Fitting a nanobody to an Ig-like protein from Nocardiopsis

How do you grip a surface that is both oily and polar? This site on an Ig-like domain-containing protein from Nocardiopsis mixes tryptophan, methionine and phenylalanine with charged side chains and exposed backbone. A binder has to cover the greasy parts without stranding groups that need hydrogen bonds.

The target sequence is: MKHKRSTFLTTALAAAATAALLHAQPAWADTSCLSVPTDPALSASGTHVSAGARNGCGALTVLWLVRLATPTQPRTIQERALPAGTEGTVHVDCRRTGTHSYQAVVWDPNMMFNRTSSTVTLTC

The starting nanobody is: QVQLVESGGGSVQAGGSLRLSCAASGNITDNMVFGWFRQAPGKEREGVAALIPFIGRTYYADSVKGRFTVSLDNAKNTVYLQMNSLKPEDTALYYCAAYDFLREGYAGDERDYDYWGQGTQVTVSA

All structures here are computed, and every effect rests on a prediction model's score for the interface, not on a measurement. Each design is made from the running best and compared with it. Residues are numbered sequentially along each chain, not by an antibody scheme, and the CDRs are the nanobody's three variable loops.

What happens when R57E reverses the charge of a CDR2 arginine lying against target M111? The swap is predicted to impair binding. No reliable pose emerges, so we can only infer that an acid suits this spot less well.

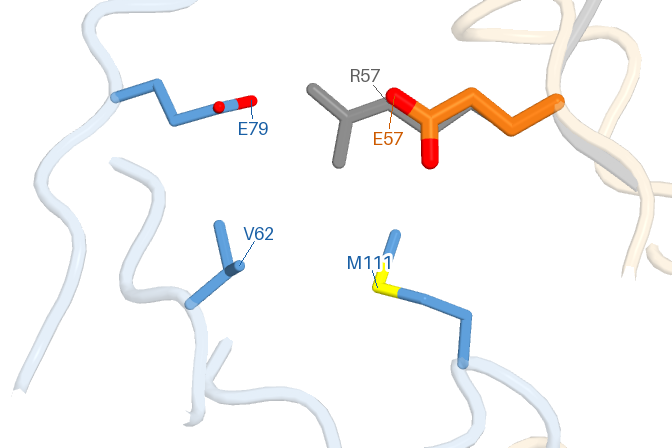
R57E laid onto the earlier pose near target V62, E79 and M111, with the old side chain gray, the new one orange and target residues blue. In every panel, a dashed line is a polar contact in that particular model; the text counts only contacts that most of the models share.

Can D30G remove a CDR1 side chain that only grazes target R75? This design is inferior by the score and cannot be placed with confidence. Glycine may loosen the loop, or the lost negative charge may matter near that arginine.

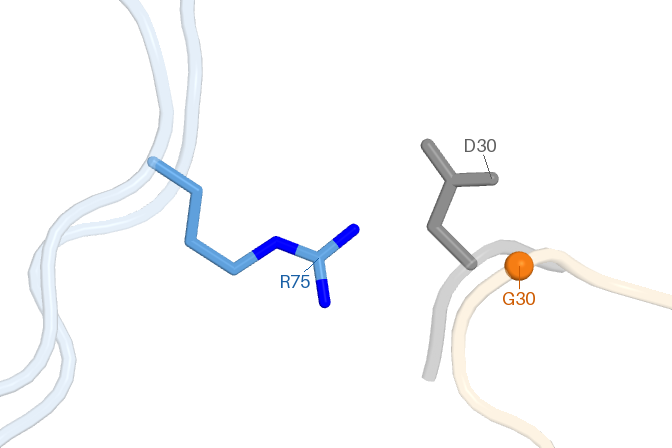
The binder's D30G beside target R75.

What does Y59T do to CDR2, where the tyrosine rests on target M1, N110 and M112? It is predicted to improve binding and becomes the running best. Threonine sits against target N110 and hydrogen-bonds to its backbone, while a shift in pose brings binder W116 onto target W28. A hydroxyl on a short side chain seems well placed for this target loop.

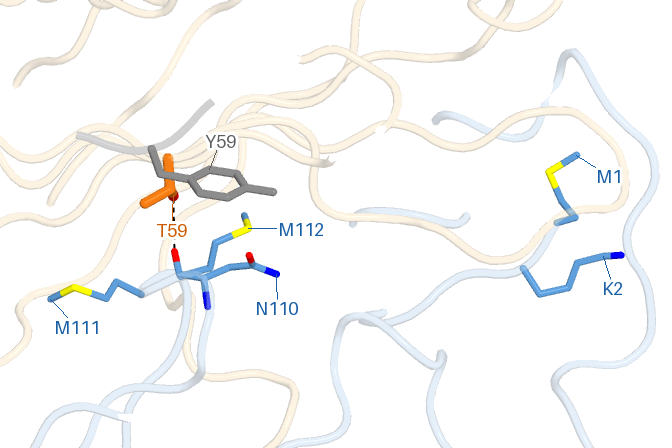
Y59T with target M1, N110, M111 and M112.

How does L102A fare, trimming a CDR3 leucine that contacts target V66 and Q103? It is predicted to be neutral, and leucine stays. Alanine merely brushes target Q103 and T116, and the shifted binder loses its contact with target W28. New hydrogen bonds from the backbones of binder D30 and F101 to target R75 and T116, respectively, may offset the lost packing.

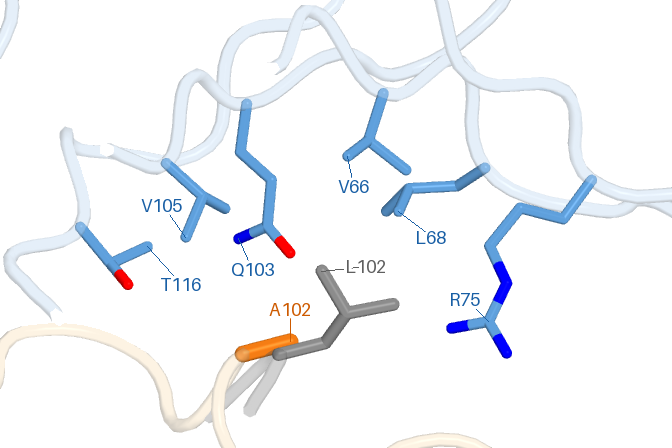
L102A among target V66, L68, Q103 and T116.

And Y106N, at a CDR3 tyrosine in only faint contact with target T116? The swap is predicted to be severely damaging, with no dependable pose. That slight contact does not explain so large an effect.

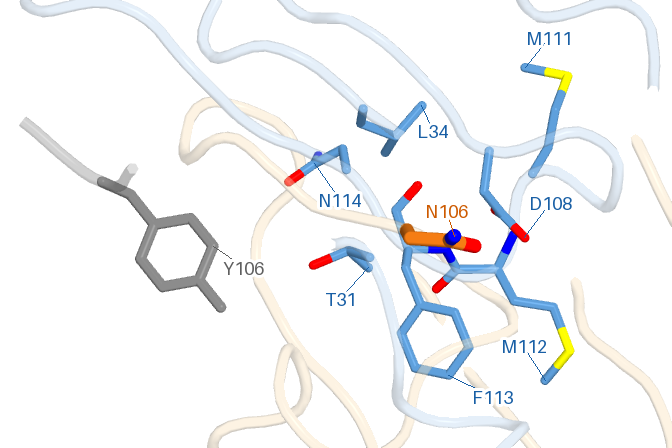
Y106N laid onto the earlier pose near target T31, F113 and N114.

What if V33W enlarges the CDR1 valine nestled against target W107? Binding is predicted to diminish sharply, and the model settles on no clear arrangement. There is probably too little room for a second tryptophan here.

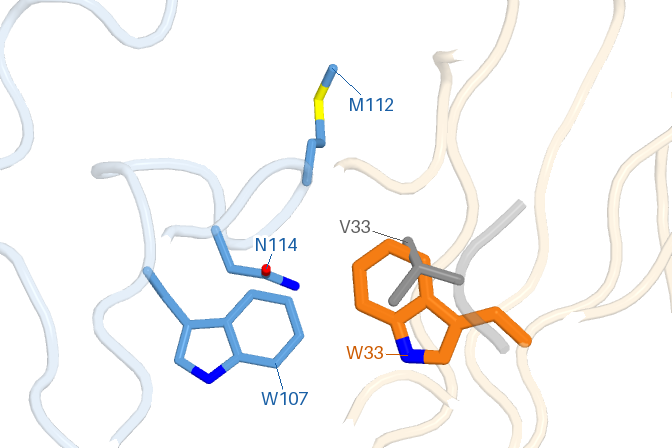
V33W with target W107, M112 and N114.

How about A50P, where CDR2 begins with an alanine touching target M112? The design is far inferior by the score, and its placement is uncertain. Proline restricts the backbone and lacks an amide hydrogen, so it may distort the strand supporting this loop.

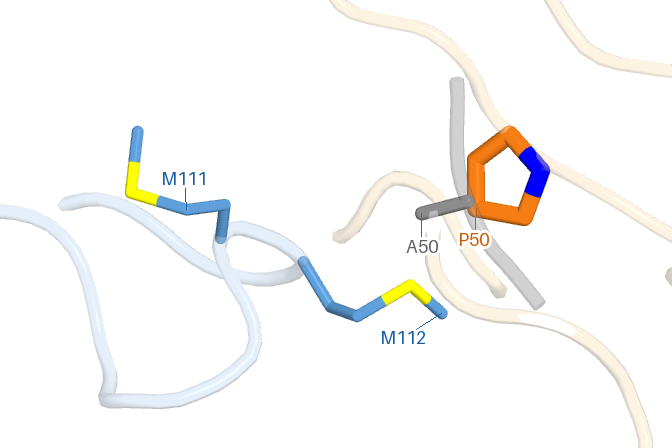
A50P next to target M111 and M112.

What comes of F101W, expanding a CDR3 ring that leans on target W64 and W107? It is predicted to be deleterious. Tryptophan keeps both partners, adds target V105 and makes a backbone hydrogen bond to target N114, but the binder adopts a different pose. Accommodating the bigger ring may cost more across the interface than it gains locally.

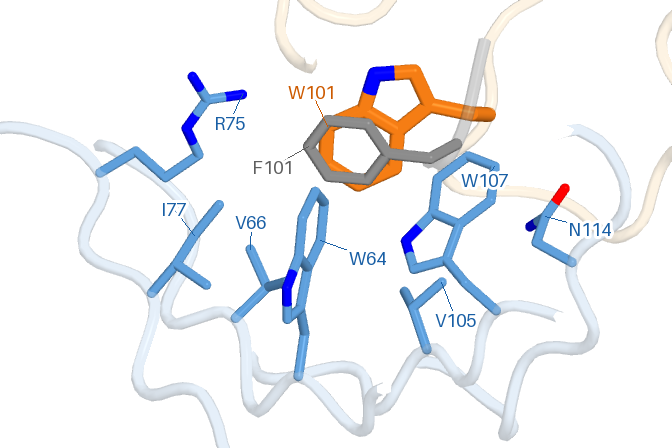
F101W among target W64, V105, W107 and N114.

What do F54W, E104D and E110L do together? Beforehand, F54 in CDR2 lies on target R75 and I77, while in CDR3, E104 hydrogen-bonds to target T119 and E110 touches target A29. The combination is predicted to be advantageous, and all three swaps carry forward. In a shifted pose, W54 also reaches target W64, D104 has no consistent partner, and L110 meets target Q25 and T31. Binder F101 gains target V66 and V105, although binder V33 leaves target W107. Broader nonpolar packing may help, but no single swap can take the credit.

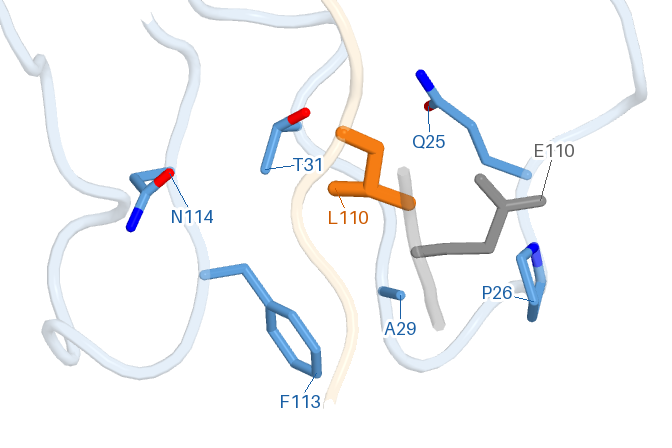
E110L near target Q25, A29 and T31, with the old binder laid onto the new pose.

How does CDR3 respond to Y99K, Y106G and D109H? Y99 hydrogen-bonds to target N114, Y106 skims target T116, and D109 lightly contacts target N114, R115 and T116. The trio is superior by the score and becomes the running best. The pose shifts, with K99 keeping the bond to target N114, the G106 backbone bonding to target T31, and H109 settling against target D30 and F113. Binder V33 regains target W107, and the backbones of F101 and L102 bond to target N114 and Q103. The loop may now follow the surface more closely. Individual contributions are unresolved, but position 106 evidently needs no ring in this setting.

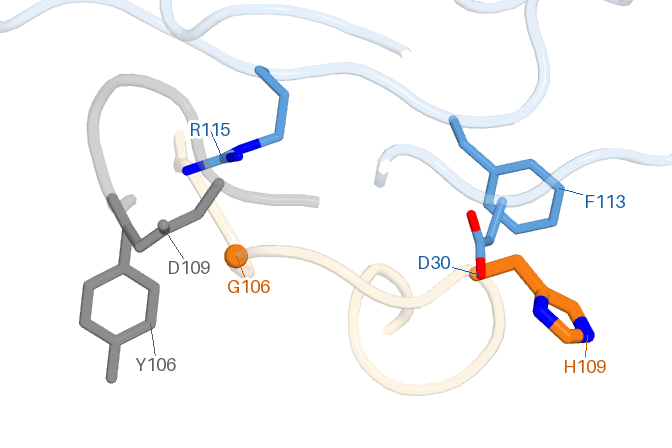
D109H and Y106G near target D30, F113 and R115, with the old binder laid onto the new pose.

What about D112L, at a CDR3 aspartate that rests on target F113 and hydrogen-bonds to the backbone of target N114? It is predicted to impair binding greatly. Leucine hardly reaches target A29 and F113, and as the binder moves, its V33, F37 and K99 lose contacts with target W107, M112 and N114. Leucine's side chain cannot accept a hydrogen bond, so the loop probably loses an anchor.

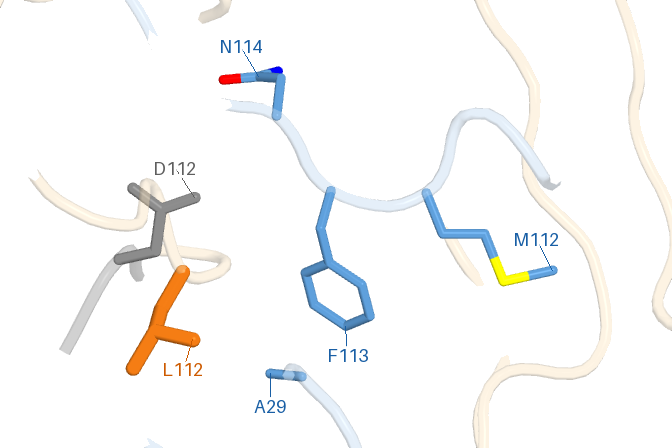
D112L with target A29, F113 and N114.

How does D112H compare with that same aspartate and its hold on target F113 and N114? It is inferior by the score, so aspartate remains. Histidine contacts target A29, T31 and F113 but lacks the backbone bond, and binder D104 stops packing against target T116. A small acid appears to fit better than either replacement.

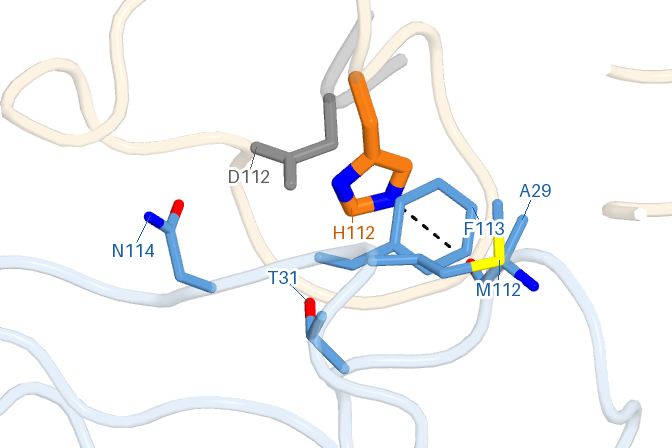
D112H with target A29, T31, F113 and N114.

What follows from combining D30T, F101G and H109N? The backbone of binder D30 bonds to target R75, F101 lies against target W64 and W107 with a backbone bond to target N114, and H109 touches target D30 and F113. The set is predicted to be highly deleterious and yields no trustworthy pose. Stripping the ring away from two tryptophans is a plausible cause, though the other swaps may contribute.

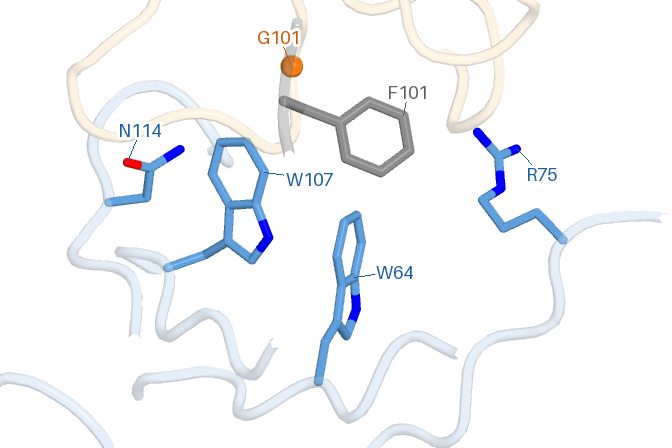
F101G with target W64, R75, W107 and N114.

Where do D104K, A107S and H109Y take CDR3? By now D104 lies along target R115 and T116, with a salt bridge to the first and a backbone hydrogen bond to the second. A107 grazes target T31, S32 and R115, and H109 sits on target D30 and F113. The result is far inferior by the score. The pose moves, all three new residues make only glancing contact, and binder V33, F37 and K99 lose contacts too. Repulsion between lysine and target R115 could be involved, but this design does not isolate it.

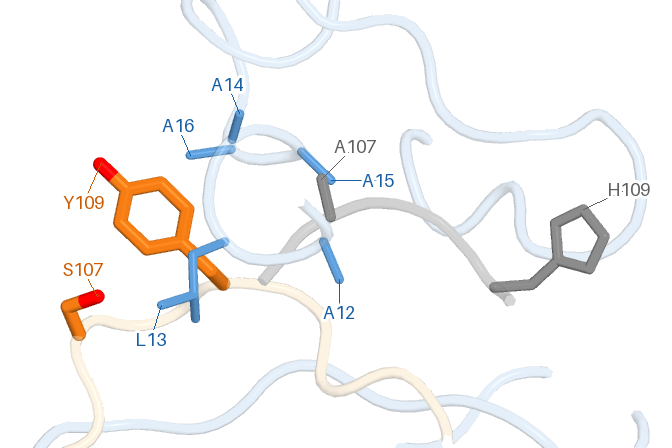
H109Y and A107S with target A12 through A16, with the old binder laid onto the new pose.

What is the effect of R57D, G108L and Y113P? R57 now forms a salt bridge with target E79 besides touching target M111. In CDR3, the G108 backbone bonds to target T31, while Y113 covers target M112 and F113 and bonds to the M112 backbone. These swaps are predicted to diminish binding steeply, leaving no credible pose. An acid facing an acid, added bulk in the loop and a missing aromatic ring could each be responsible.

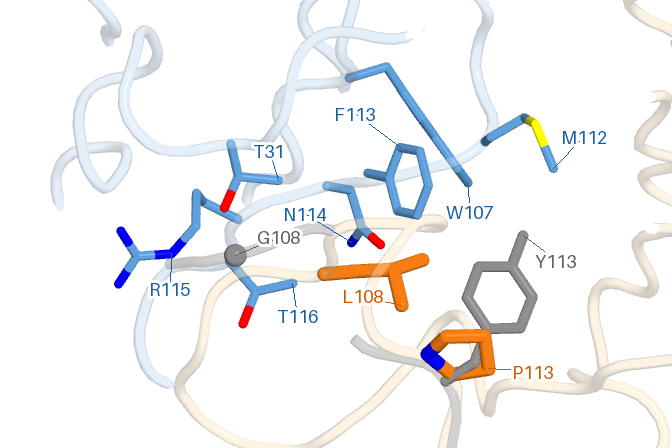
G108L and Y113P laid onto the earlier pose near target T31, M112 and F113.

How do W54V, L102D and D104E play out? W54 rests on target R75 and I77, L102 contacts target Q103 and bonds to it through the backbone, and D104 holds target R115 and T116. Together they are predicted to be very damaging, and the binder's position is unresolved. A smaller side chain at 54, a charge replacing leucine and a longer acid at 104 are all possible causes.

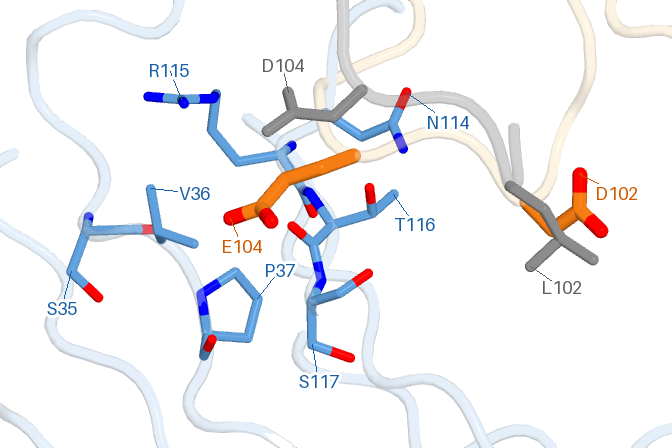
L102D and D104E laid onto the earlier pose near target N114, R115 and T116.

What does K99H change, given the lysine's hydrogen bond to target N114? It is predicted to impair binding severely. Histidine only brushes N114, and in the shifted pose binder F101 loses its own bond to that residue, while binder V33 leaves target W107. Tyrosine and lysine both make the bond from position 99, so histidine may lack the reach.

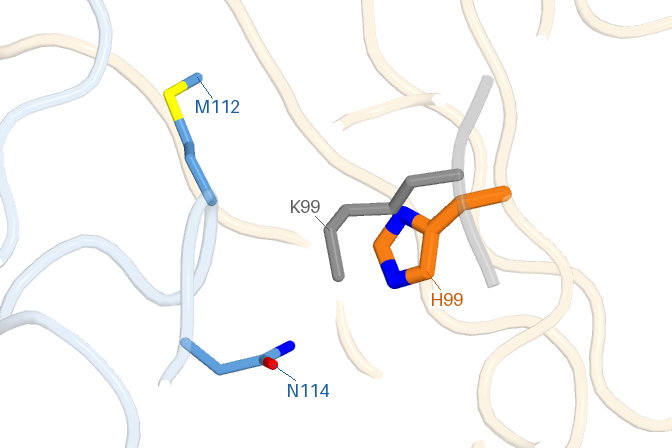
K99H beside target M112 and N114.

What if W54F restores phenylalanine in CDR2, where tryptophan contacts target R75 and I77? The swap is predicted to boost binding and is kept. F54 lies on target P74 and I77. Elsewhere, binder I52 gains target W64, the G105 backbone pairs with that of target N114, and H109 bonds to the backbone of target A29. The smaller ring may let the loops seat better, a reminder that a swap inherited from a successful group deserves its own test.

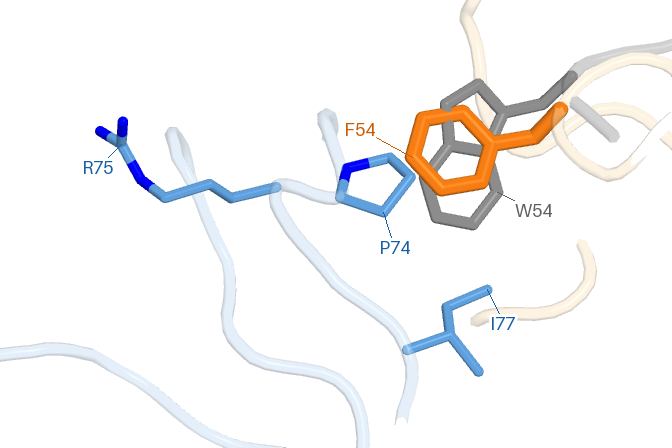
W54F with target P74, R75 and I77.

This design is the overall best, far superior to the start by the score and with a confidently predicted interface. It carries Y59T, Y99K, E104D, Y106G, D109H and E110L.

Its sequence is: QVQLVESGGGSVQAGGSLRLSCAASGNITDNMVFGWFRQAPGKEREGVAALIPFIGRTTYADSVKGRFTVSLDNAKNTVYLQMNSLKPEDTALYYCAAKDFLRDGGAGHLRDYDYWGQGTQVTVSA

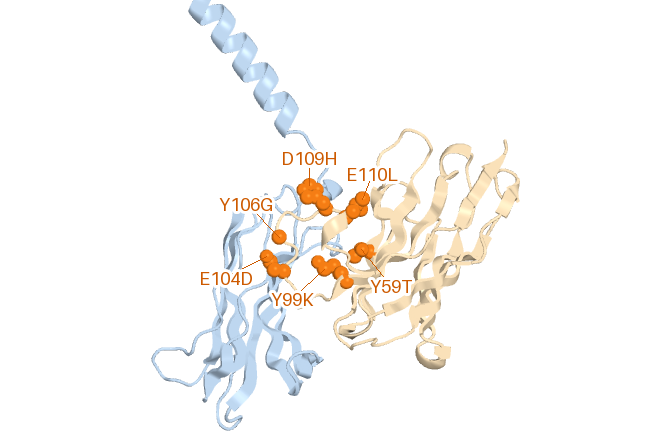
The final complex, with the target pale blue, the binder pale orange and side chains that differ from the start as orange spheres.

So what does this target want? The predictions favor closely sized nonpolar side chains over its greasy patches. Binder F101 and I52 cover target W64 and W107, helped by V33 and I55, while binder F37, A50 and Y113 surround target M112. Phenylalanine is preferred to tryptophan at both 54 and 101, whereas 102 tolerates alanine in the earlier design where it is tried.

Around that core, the predictions favor matched polar partners: binder R57 with target E79, binder D104 with target R115, a threonine at 59 for the backbone of target N110, and a long hydrogen-bonding side chain at 99 for target N114. Binder G105 and G106 add backbone bonds, and aspartate is the best residue tried at binder position 112. The things to avoid are bulk at 33, proline at 50, an acid at 57, histidine at 99, and assuming that a lightly touching residue, such as binder D30 at the start, is free to change.